# Changing a minibinder against an NlpC/P60 protein

The target was an NlpC/P60 domain-containing protein from Bacillales.

Target sequence: MRKVVLSLFMAGLLAMGAGAAHAAENTTLEEVVDDLYGVPYKSSGTSKKGFDCSGFTRYVFDALGVDLPHNSASQYEYGTEVARKDLQPGDLVFFNTNGRSISHVGIYIGDGTFVHSESGRGVVNTKLNDPYYWSKRFVGAKRISSPVLEAKADTPKKENAVQAASLPENQPKKK

Starting binder: QPSYSFYIARADGYVIIVLRNDNNELLSAIAMPREDAEEVIRDVREDARENGWSVEEMPEEEAERSYREHYER

Modelled complex:
Amino acid sequence: MRKVVLSLFMAGLLAMGAGAAHAAENTTLEEVVDDLYGVPYKSSGTSKKGFDCSGFTRYVFDALGVDLPHNSASQYEYGTEVARKDLQPGDLVFFNTNGRSISHVGIYIGDGTFVHSESGRGVVNTKLNDPYYWSKRFVGAKRISSPVLEAKADTPKKENAVQAASLPENQPKKK
Amino acid sequence: QPSYSFYIARADGYVIIVLRNDNNELLSAIAMPREDAEEVIRDVREDARENGWSVEEMPEEEAERSYREHYER
């Protein structure tokens, strides 16, 4: 993806305005992510040959017209803070898995679920609300401005009322 | 009096924990790196002891199938 540097700005590259990501504007978060399930985890990986956690989020957001750094702690400095109760699909979710600092990142996709490149397992879905591992390590969430996400995020929440019944109410959530 | 069962499966490099209720319905499935799993397993066993729930071992292949089932529609 390094071809942009030498494209010679001559053709008003900026005049296209995010239009260079026009295909990404027609592509939903779900469509981008669907092509990536099963891609293995690879330390320092940033491509379909293998991702680490922030390489995965960077790749997905590049397709959505946003350039993120390849580092989970650095990604936490982007966007606006989002309360856990206000999470929406496309929000980045951040975790401390080493006991000291932000060390993991994924993408919230709704219904209490995030997608991430997990060490040993690659790109998979995981429930945010499990009481034993991920929920305890959650640090915070960030909403990144993207023309593609903003256009889709204007959809009312009412379409989720039917699908939201997949979570049992009486699960063992005790700490 | 609902009761729950945890199932623990150890895979190469990670651990899967599956949760089912009395009707054998799949309620949850999570995975974590093996090096983090000891603390999680301890917490699961403590909660199960305090509440009278069961903790059992599950074959890796069955746990992987349960995990996939949980995250498919």
């Amino acid at each position: 993806m390094r071809k942009v540097v030498l494209s010679l700005f001559m053709a008003g590259l900026l005049a296209m305005g995010a239009g260079a990501a026009h295909a990404a504007e027609n592509t939903t978060l779900e469509e981008v992510v669907d092509d990536l399930y099963g891609v293995p985890y690879k330390s320092s990986g940033t491509s379909k040959k293998g991702f680490d956690c922030s390489g995965f989020t960077r790749y997905v957001f590049d397709a959505l017209g946003v350039d993120l750094p390849h580092n989970s702690a650095s990604q936490y400095e982007y966007g606006t803070e989002v309360a856990r109760k206000d999470l929406q699909p496309g929000d980045l979710v951040f975790f401390n898995t080493n006991g000291r600092s932000i060390s993991h990142v994924g993408i919230y996709i709704g219904d209490g679920t995030f997608v991430h490149s997990e060490s040993g397992r690659g790109v998979v879905n995981t429930k945010l609300n499990d009481p034993y591992y991920w929920s305890k390590r959650f640090v915070g969430a960030k909403r990144i401005s993207s023309p593609v996400l903003e256009a889709k995020a204007d959809t009312p929440k009412k379409e989720n009322a039917v699908q939201a019944a997949s979570l049992p109410e009486n699960q063992p959530k005790k700490k | 009096q609902p009761s729950y069962s945890f199932y623990i499966a150890r895979a190469d490099g990670y651990v899967i924990i599956v949760l089912r209720n009395d009707n054998n319905e799949l309620l949850s499935a999570i995975a974590m790196p093996r090096e983090d799993a000891e603390e999680v397993i301890r917490d699961v066993r403590e909660d199960a002891r305090e509440n009278g729930w069961s903790v059992e071992e599950m074959p890796e292949e069955e746990a992987e199938r349960s995990y996939r089932e949980h995250y498919e529609r």

All structures and effects on binding here were computed, not measured, and reflect how a prediction model judged the interface.

## 1. Y4R and Y67H

The first mutant combined Y4R and Y67H. Binder Y4, in strand 1, had no consistent target contact. Y67, in helix 2, lay against target R121 and hydrogen-bonded to it, T126 and the N125 backbone.

As a result of these changes, predicted affinity decreased. The mutant could not be placed reliably, perhaps because histidine was too short to replace tyrosine's hydrogen bonds. The starting binder remained the parent sequence.

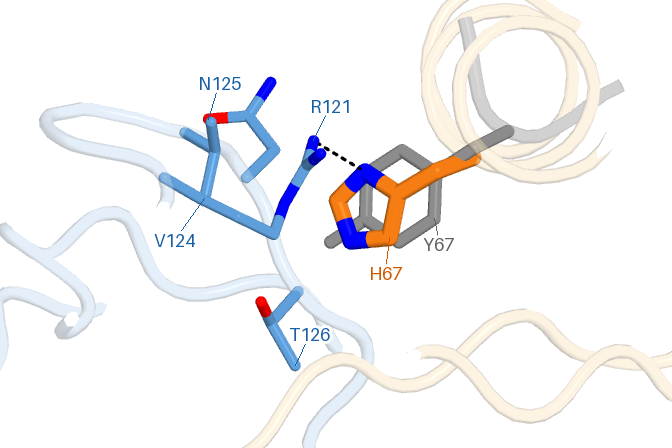
Y67H, with the old side chain gray, the new one orange, and target R121, N125 and T126 blue. The close-ups each come from a single predicted structure, whose polar contacts are dashed; the text follows the consensus of the predictions, so the two can differ.

## 2. A31R

A31R enlarged a strand 3 alanine that touched target R121 and made a backbone hydrogen bond to target W134.

Against the parent sequence, modelled binding was far weaker. No dependable pose emerged. A long, positive side chain may have crowded and repelled R121, and the change was dropped.

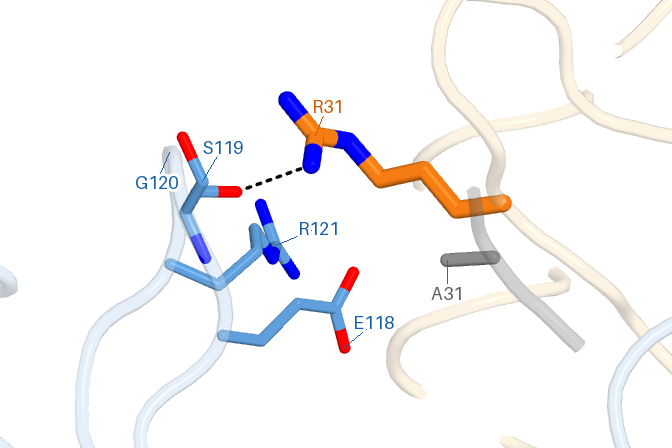
A31R beside target E118, S119, G120 and R121.

## 3. M32D

M32D replaced the strand 3 methionine that rested on target Y133.

For this mutant, predicted binding deteriorated sharply, leaving its placement uncertain. Aspartate, short and costly to bury, probably covered the aromatic ring poorly. Methionine stayed.

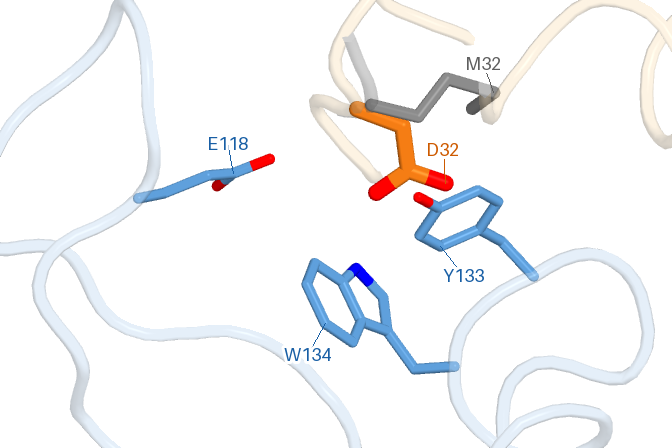
M32D, overlaid on the parent pose, near target E118, Y133 and W134.

## 4. D47W

In helix 1, D47W replaced an aspartate that touched and hydrogen-bonded to target Y132.

With this change, computed affinity fell steeply, and the model settled on no clear arrangement. Tryptophan could not accept that hydrogen bond and may also have been too bulky. D47 was retained.

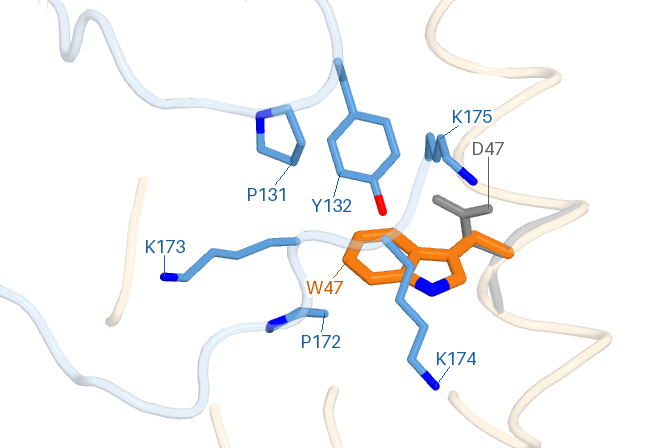
D47W, overlaid on the parent pose, near target P131 and Y132.

## 5. R20Y, V55Y and Y67R

R20Y and V55Y altered positions in strands 2 and 4 without lasting target contacts. Y67R replaced the tyrosine bonded to target R121, N125 and T126.

Relative to the parent sequence, predicted binding was weaker, with no trustworthy pose, and all three were discarded. Repulsion from target R121 was a plausible cause, though Y67R was not tested alone.

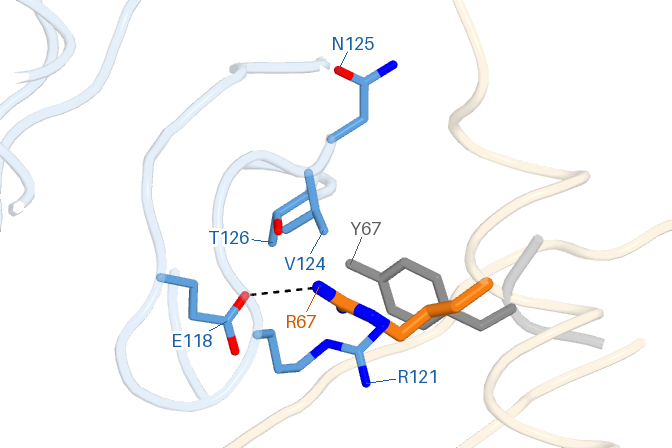
Y67R near target E118, R121, N125 and T126.

## 6. V40I and Y71K

V40I enlarged a helix 1 residue touching target Y132 and Y133. Y71K replaced a helix 2 ring that lay across target T113, N125, T126 and K127 and hydrogen-bonded to the K127 backbone.

This mutant's expected binding worsened greatly, and neither change was kept. Its contacts were unresolved, but lysine may have repelled K127, or isoleucine may have crowded the target tyrosines.

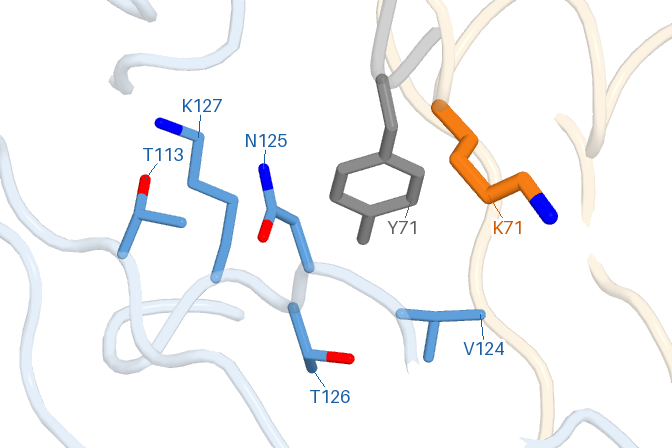
Y71K beside target T113, N125, T126 and K127.

## 7. A31R and W53F

A31R, at the position contacting target R121 and W134, was now paired with W53F, at a loop position with no regular target partner.

Predicted affinity dropped heavily as a result, again without a reliable pose. A31R alone had done likewise, so W53F evidently offered no rescue. The parent sequence stood.

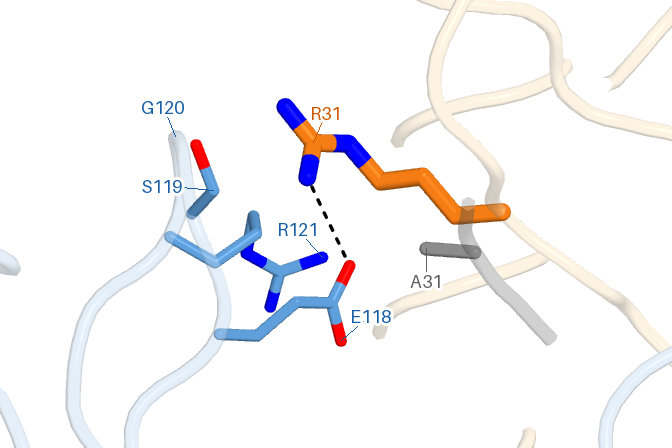
A31R in the double mutant, near target E118 through R121.

## 8. S28L

S28L replaced a strand 3 serine that had no stable contact with the target.

Compared with the parent sequence, predicted binding was far stronger. L28 packed against target D130, suggesting that the larger, nonpolar side chain covered surface that serine could not reach. This mutant became the parent sequence.

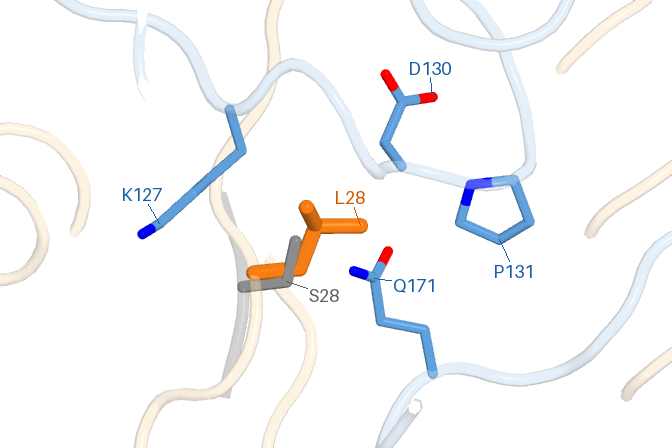
S28L near target K127, D130 and P131.

## 9. E64K

E64K reversed the charge of a helix 2 residue that formed a salt bridge with target R121.

For this mutant, modelled binding deteriorated. K64 found no steady partner, and binder D43 stopped packing against target Y132. Losing the attraction to R121 was the likely cause, and glutamate stayed.

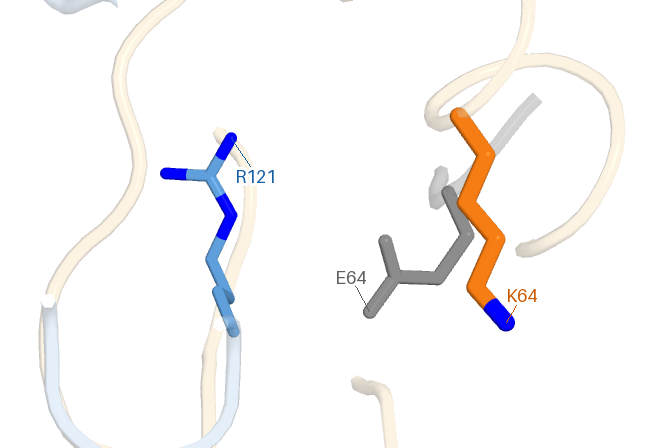
E64K and target R121.

## 10. Y14W, P33I and D36A

This mutant carried Y14W, P33I and D36A. Binder Y14, in strand 2, lay against target G120 and R121. P33, in strand 3, grazed target Y133, while D36, in helix 1, touched and hydrogen-bonded to it.

Together, the changes greatly reduced predicted affinity and were rejected. No convincing pose remained. Alanine could not supply D36's hydrogen bond, but either larger replacement might also have fitted badly.

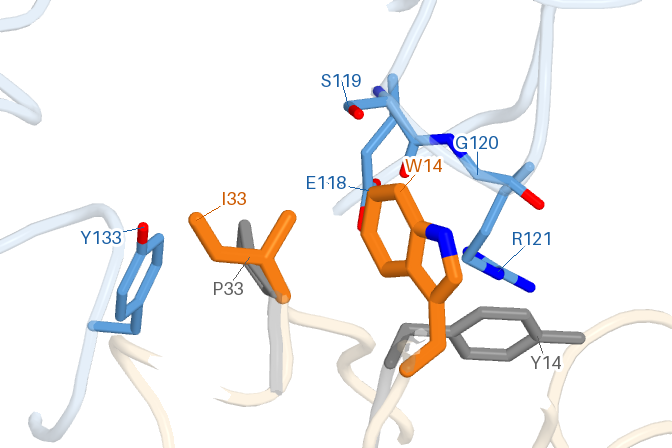
Y14W and P33I, overlaid on the parent pose, near target G120, R121 and Y133.

## 11. G13D, I30V and Y71M

G13D changed a loop glycine without consistent contacts, I30V shortened a strand 3 residue touching target D130, and Y71M replaced the ring spanning target T113 and N125 through K127.

Against the parent sequence, computed binding was stronger. D13 reached target G120, V30 still touched D130, and binder L28 gained target P131. M71 kept the packing along N125 through K127 without the T113 contact or hydrogen bond, so those appeared dispensable. No single change could be credited, and all three were carried forward.

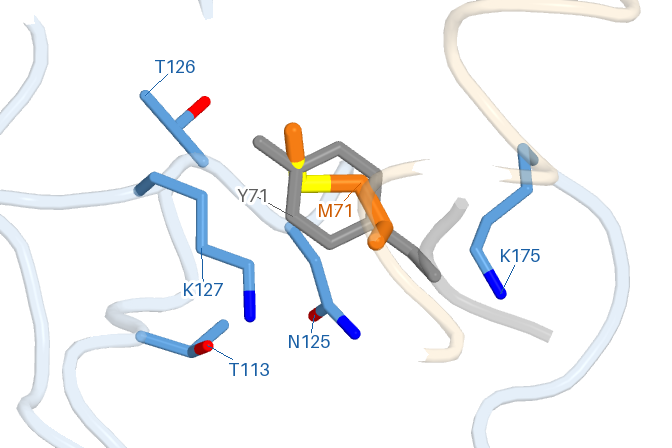
Y71M beside target T113, N125, T126 and K127.

## 12. D47P and R73L

D47P replaced the aspartate hydrogen-bonded to target Y132. R73L changed the binder's last residue, which only brushed target D111 and K127.

Binding of this mutant was predicted to deteriorate severely, and its pose was uncertain. Proline probably disturbed helix 1 besides removing the hydrogen bond, although R73L may have contributed. Both were dropped.

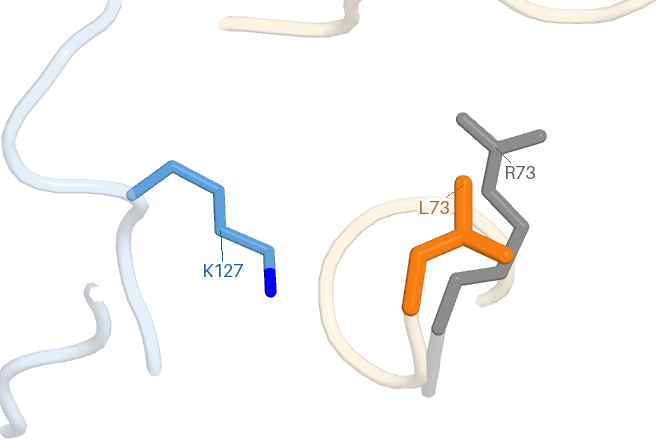
R73L, overlaid on the parent pose, near target K127.

## 13. D13R

D13R reversed the charge of the loop residue touching target G120.

After this change, predicted affinity roughly held. R13 also touched G120, suggesting that charge mattered little here. The parent sequence kept D13.

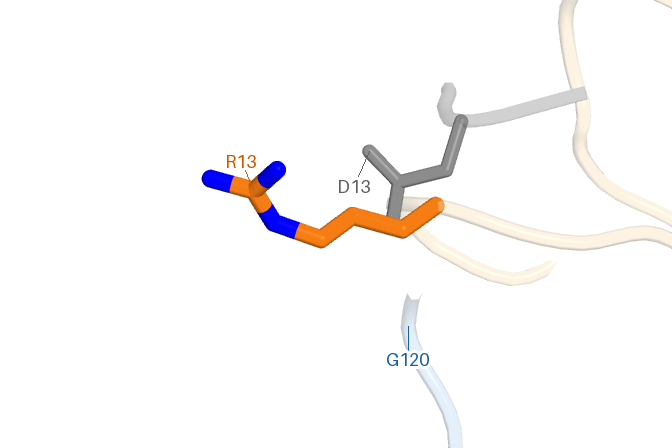
D13R beside target G120.

## 14. D12P and R73Q

D12P altered a loop residue with no persistent target contact, and R73Q replaced the arginine skimming target D111 and K127.

Modelled binding was stronger than for the parent sequence, and both changes were adopted. P12 gained no steady contact and Q73 only grazed K127, so contacts did not explain the gain. Proline may have stiffened the loop.

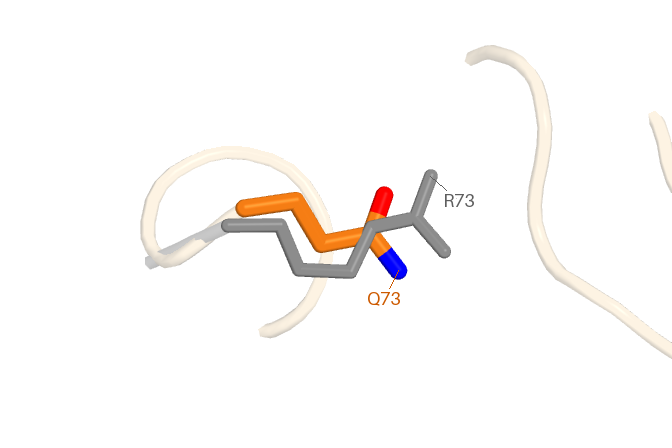
R73Q, with no target residue close enough to draw.

## 15. H70Y

H70Y replaced a helix 2 histidine that by now made only glancing contact with target K127.

For this mutant, expected binding persisted essentially unchanged. Y70 packed against K127, but the fuller contact apparently added little, and H70 stayed.

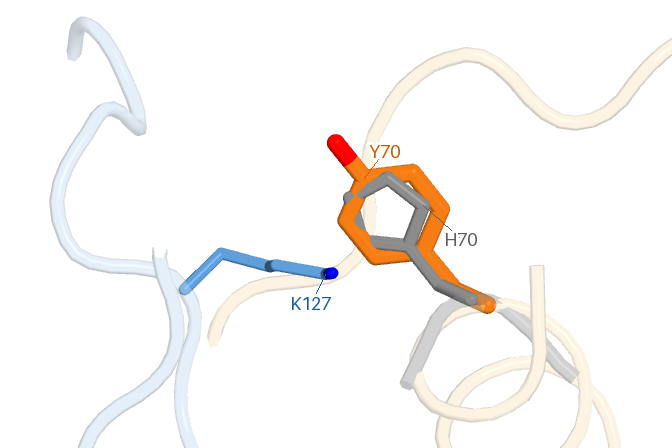
H70Y beside target K127.

## 16. P33D and M71W

P33D replaced a proline now resting on target Y133, and M71W enlarged the residue lying along target N125, T126 and K127.

These changes lowered predicted affinity drastically and were discarded. The binder shifted, with D33 hydrogen-bonding to target S119 and W71 touching N125 and K127 but not T126. Lost packing on Y133, tryptophan's bulk, or both may have displaced it.

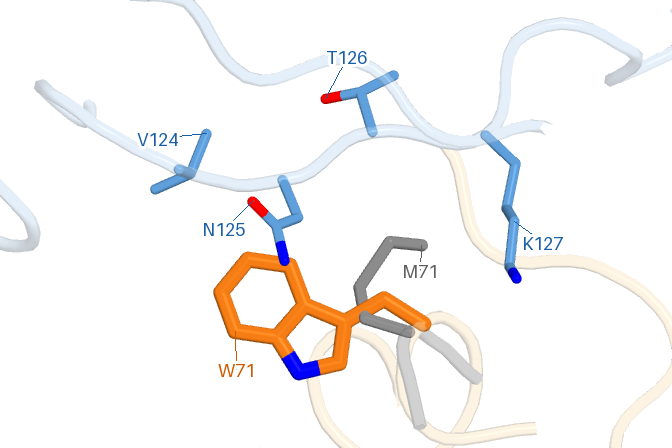
M71W near target V124 through K127.

## 17. Y4R and S5T

Y4R and S5T changed neighbouring strand 1 residues, neither in regular contact with the target.

Relative to the parent sequence, predicted binding was stronger, and both were kept. Neither new residue engaged the target steadily, leaving the gain unexplained by contacts. Threonine's preference for strands may have helped.

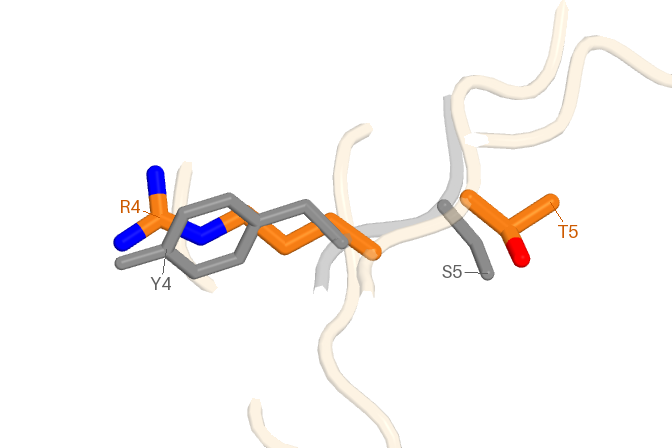
Y4R and S5T, with no target residue close enough to draw.

## What the predictions favored

Mutant 17 was the best design, with far stronger predicted binding than the start. It carried Y4R, S5T, D12P, G13D, S28L, I30V, Y71M and R73Q.

Final binder: QPSRTFYIARAPDYVIIVLRNDNNELLLAVAMPREDAEEVIRDVREDARENGWSVEEMPEEEAERSYREHMEQ

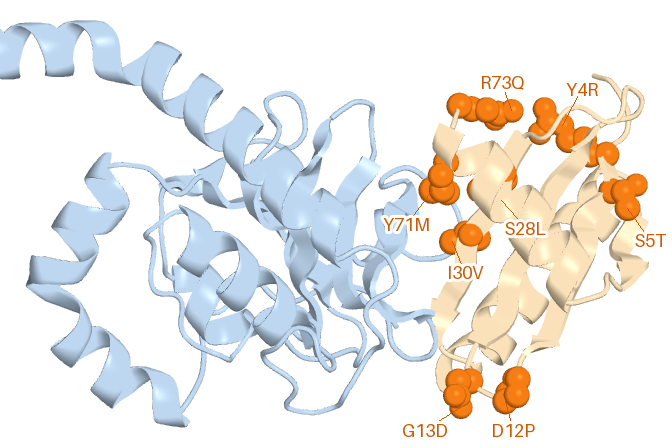
The final complex, with the target pale blue, the binder pale orange and the changed side chains as orange spheres.

The predictions favored a largely nonpolar strand 3. Leucine at binder position 28, the only change to give a gain when tested alone, ended up against target D130, P131 and Y132. V30 touched target D130, small A31 fitted beside target R121 while its backbone bonded to W134, and M32 and P33 covered target Y133.

Around that strand, binder F6 and V44 packed against target Y132, and aspartates at 47 and 36 hydrogen-bonded to Y132 and Y133, respectively. Acidic binder residues E39, D43 and E64 paired with target R137, K136 and R121. Binder tyrosines Y14 and Y67 both lay against R121, with Y67 adding hydrogen bonds, while methionine sufficed at 71 along target N125 through K127.

The predictions disfavored arginine at binder position 31, aspartate at 32, tryptophan at 47 and lysine at 64. Combined changes argued less directly against replacing Y14, P33, D36 or Y67, and against proline at 47 or lysine or tryptophan at 71.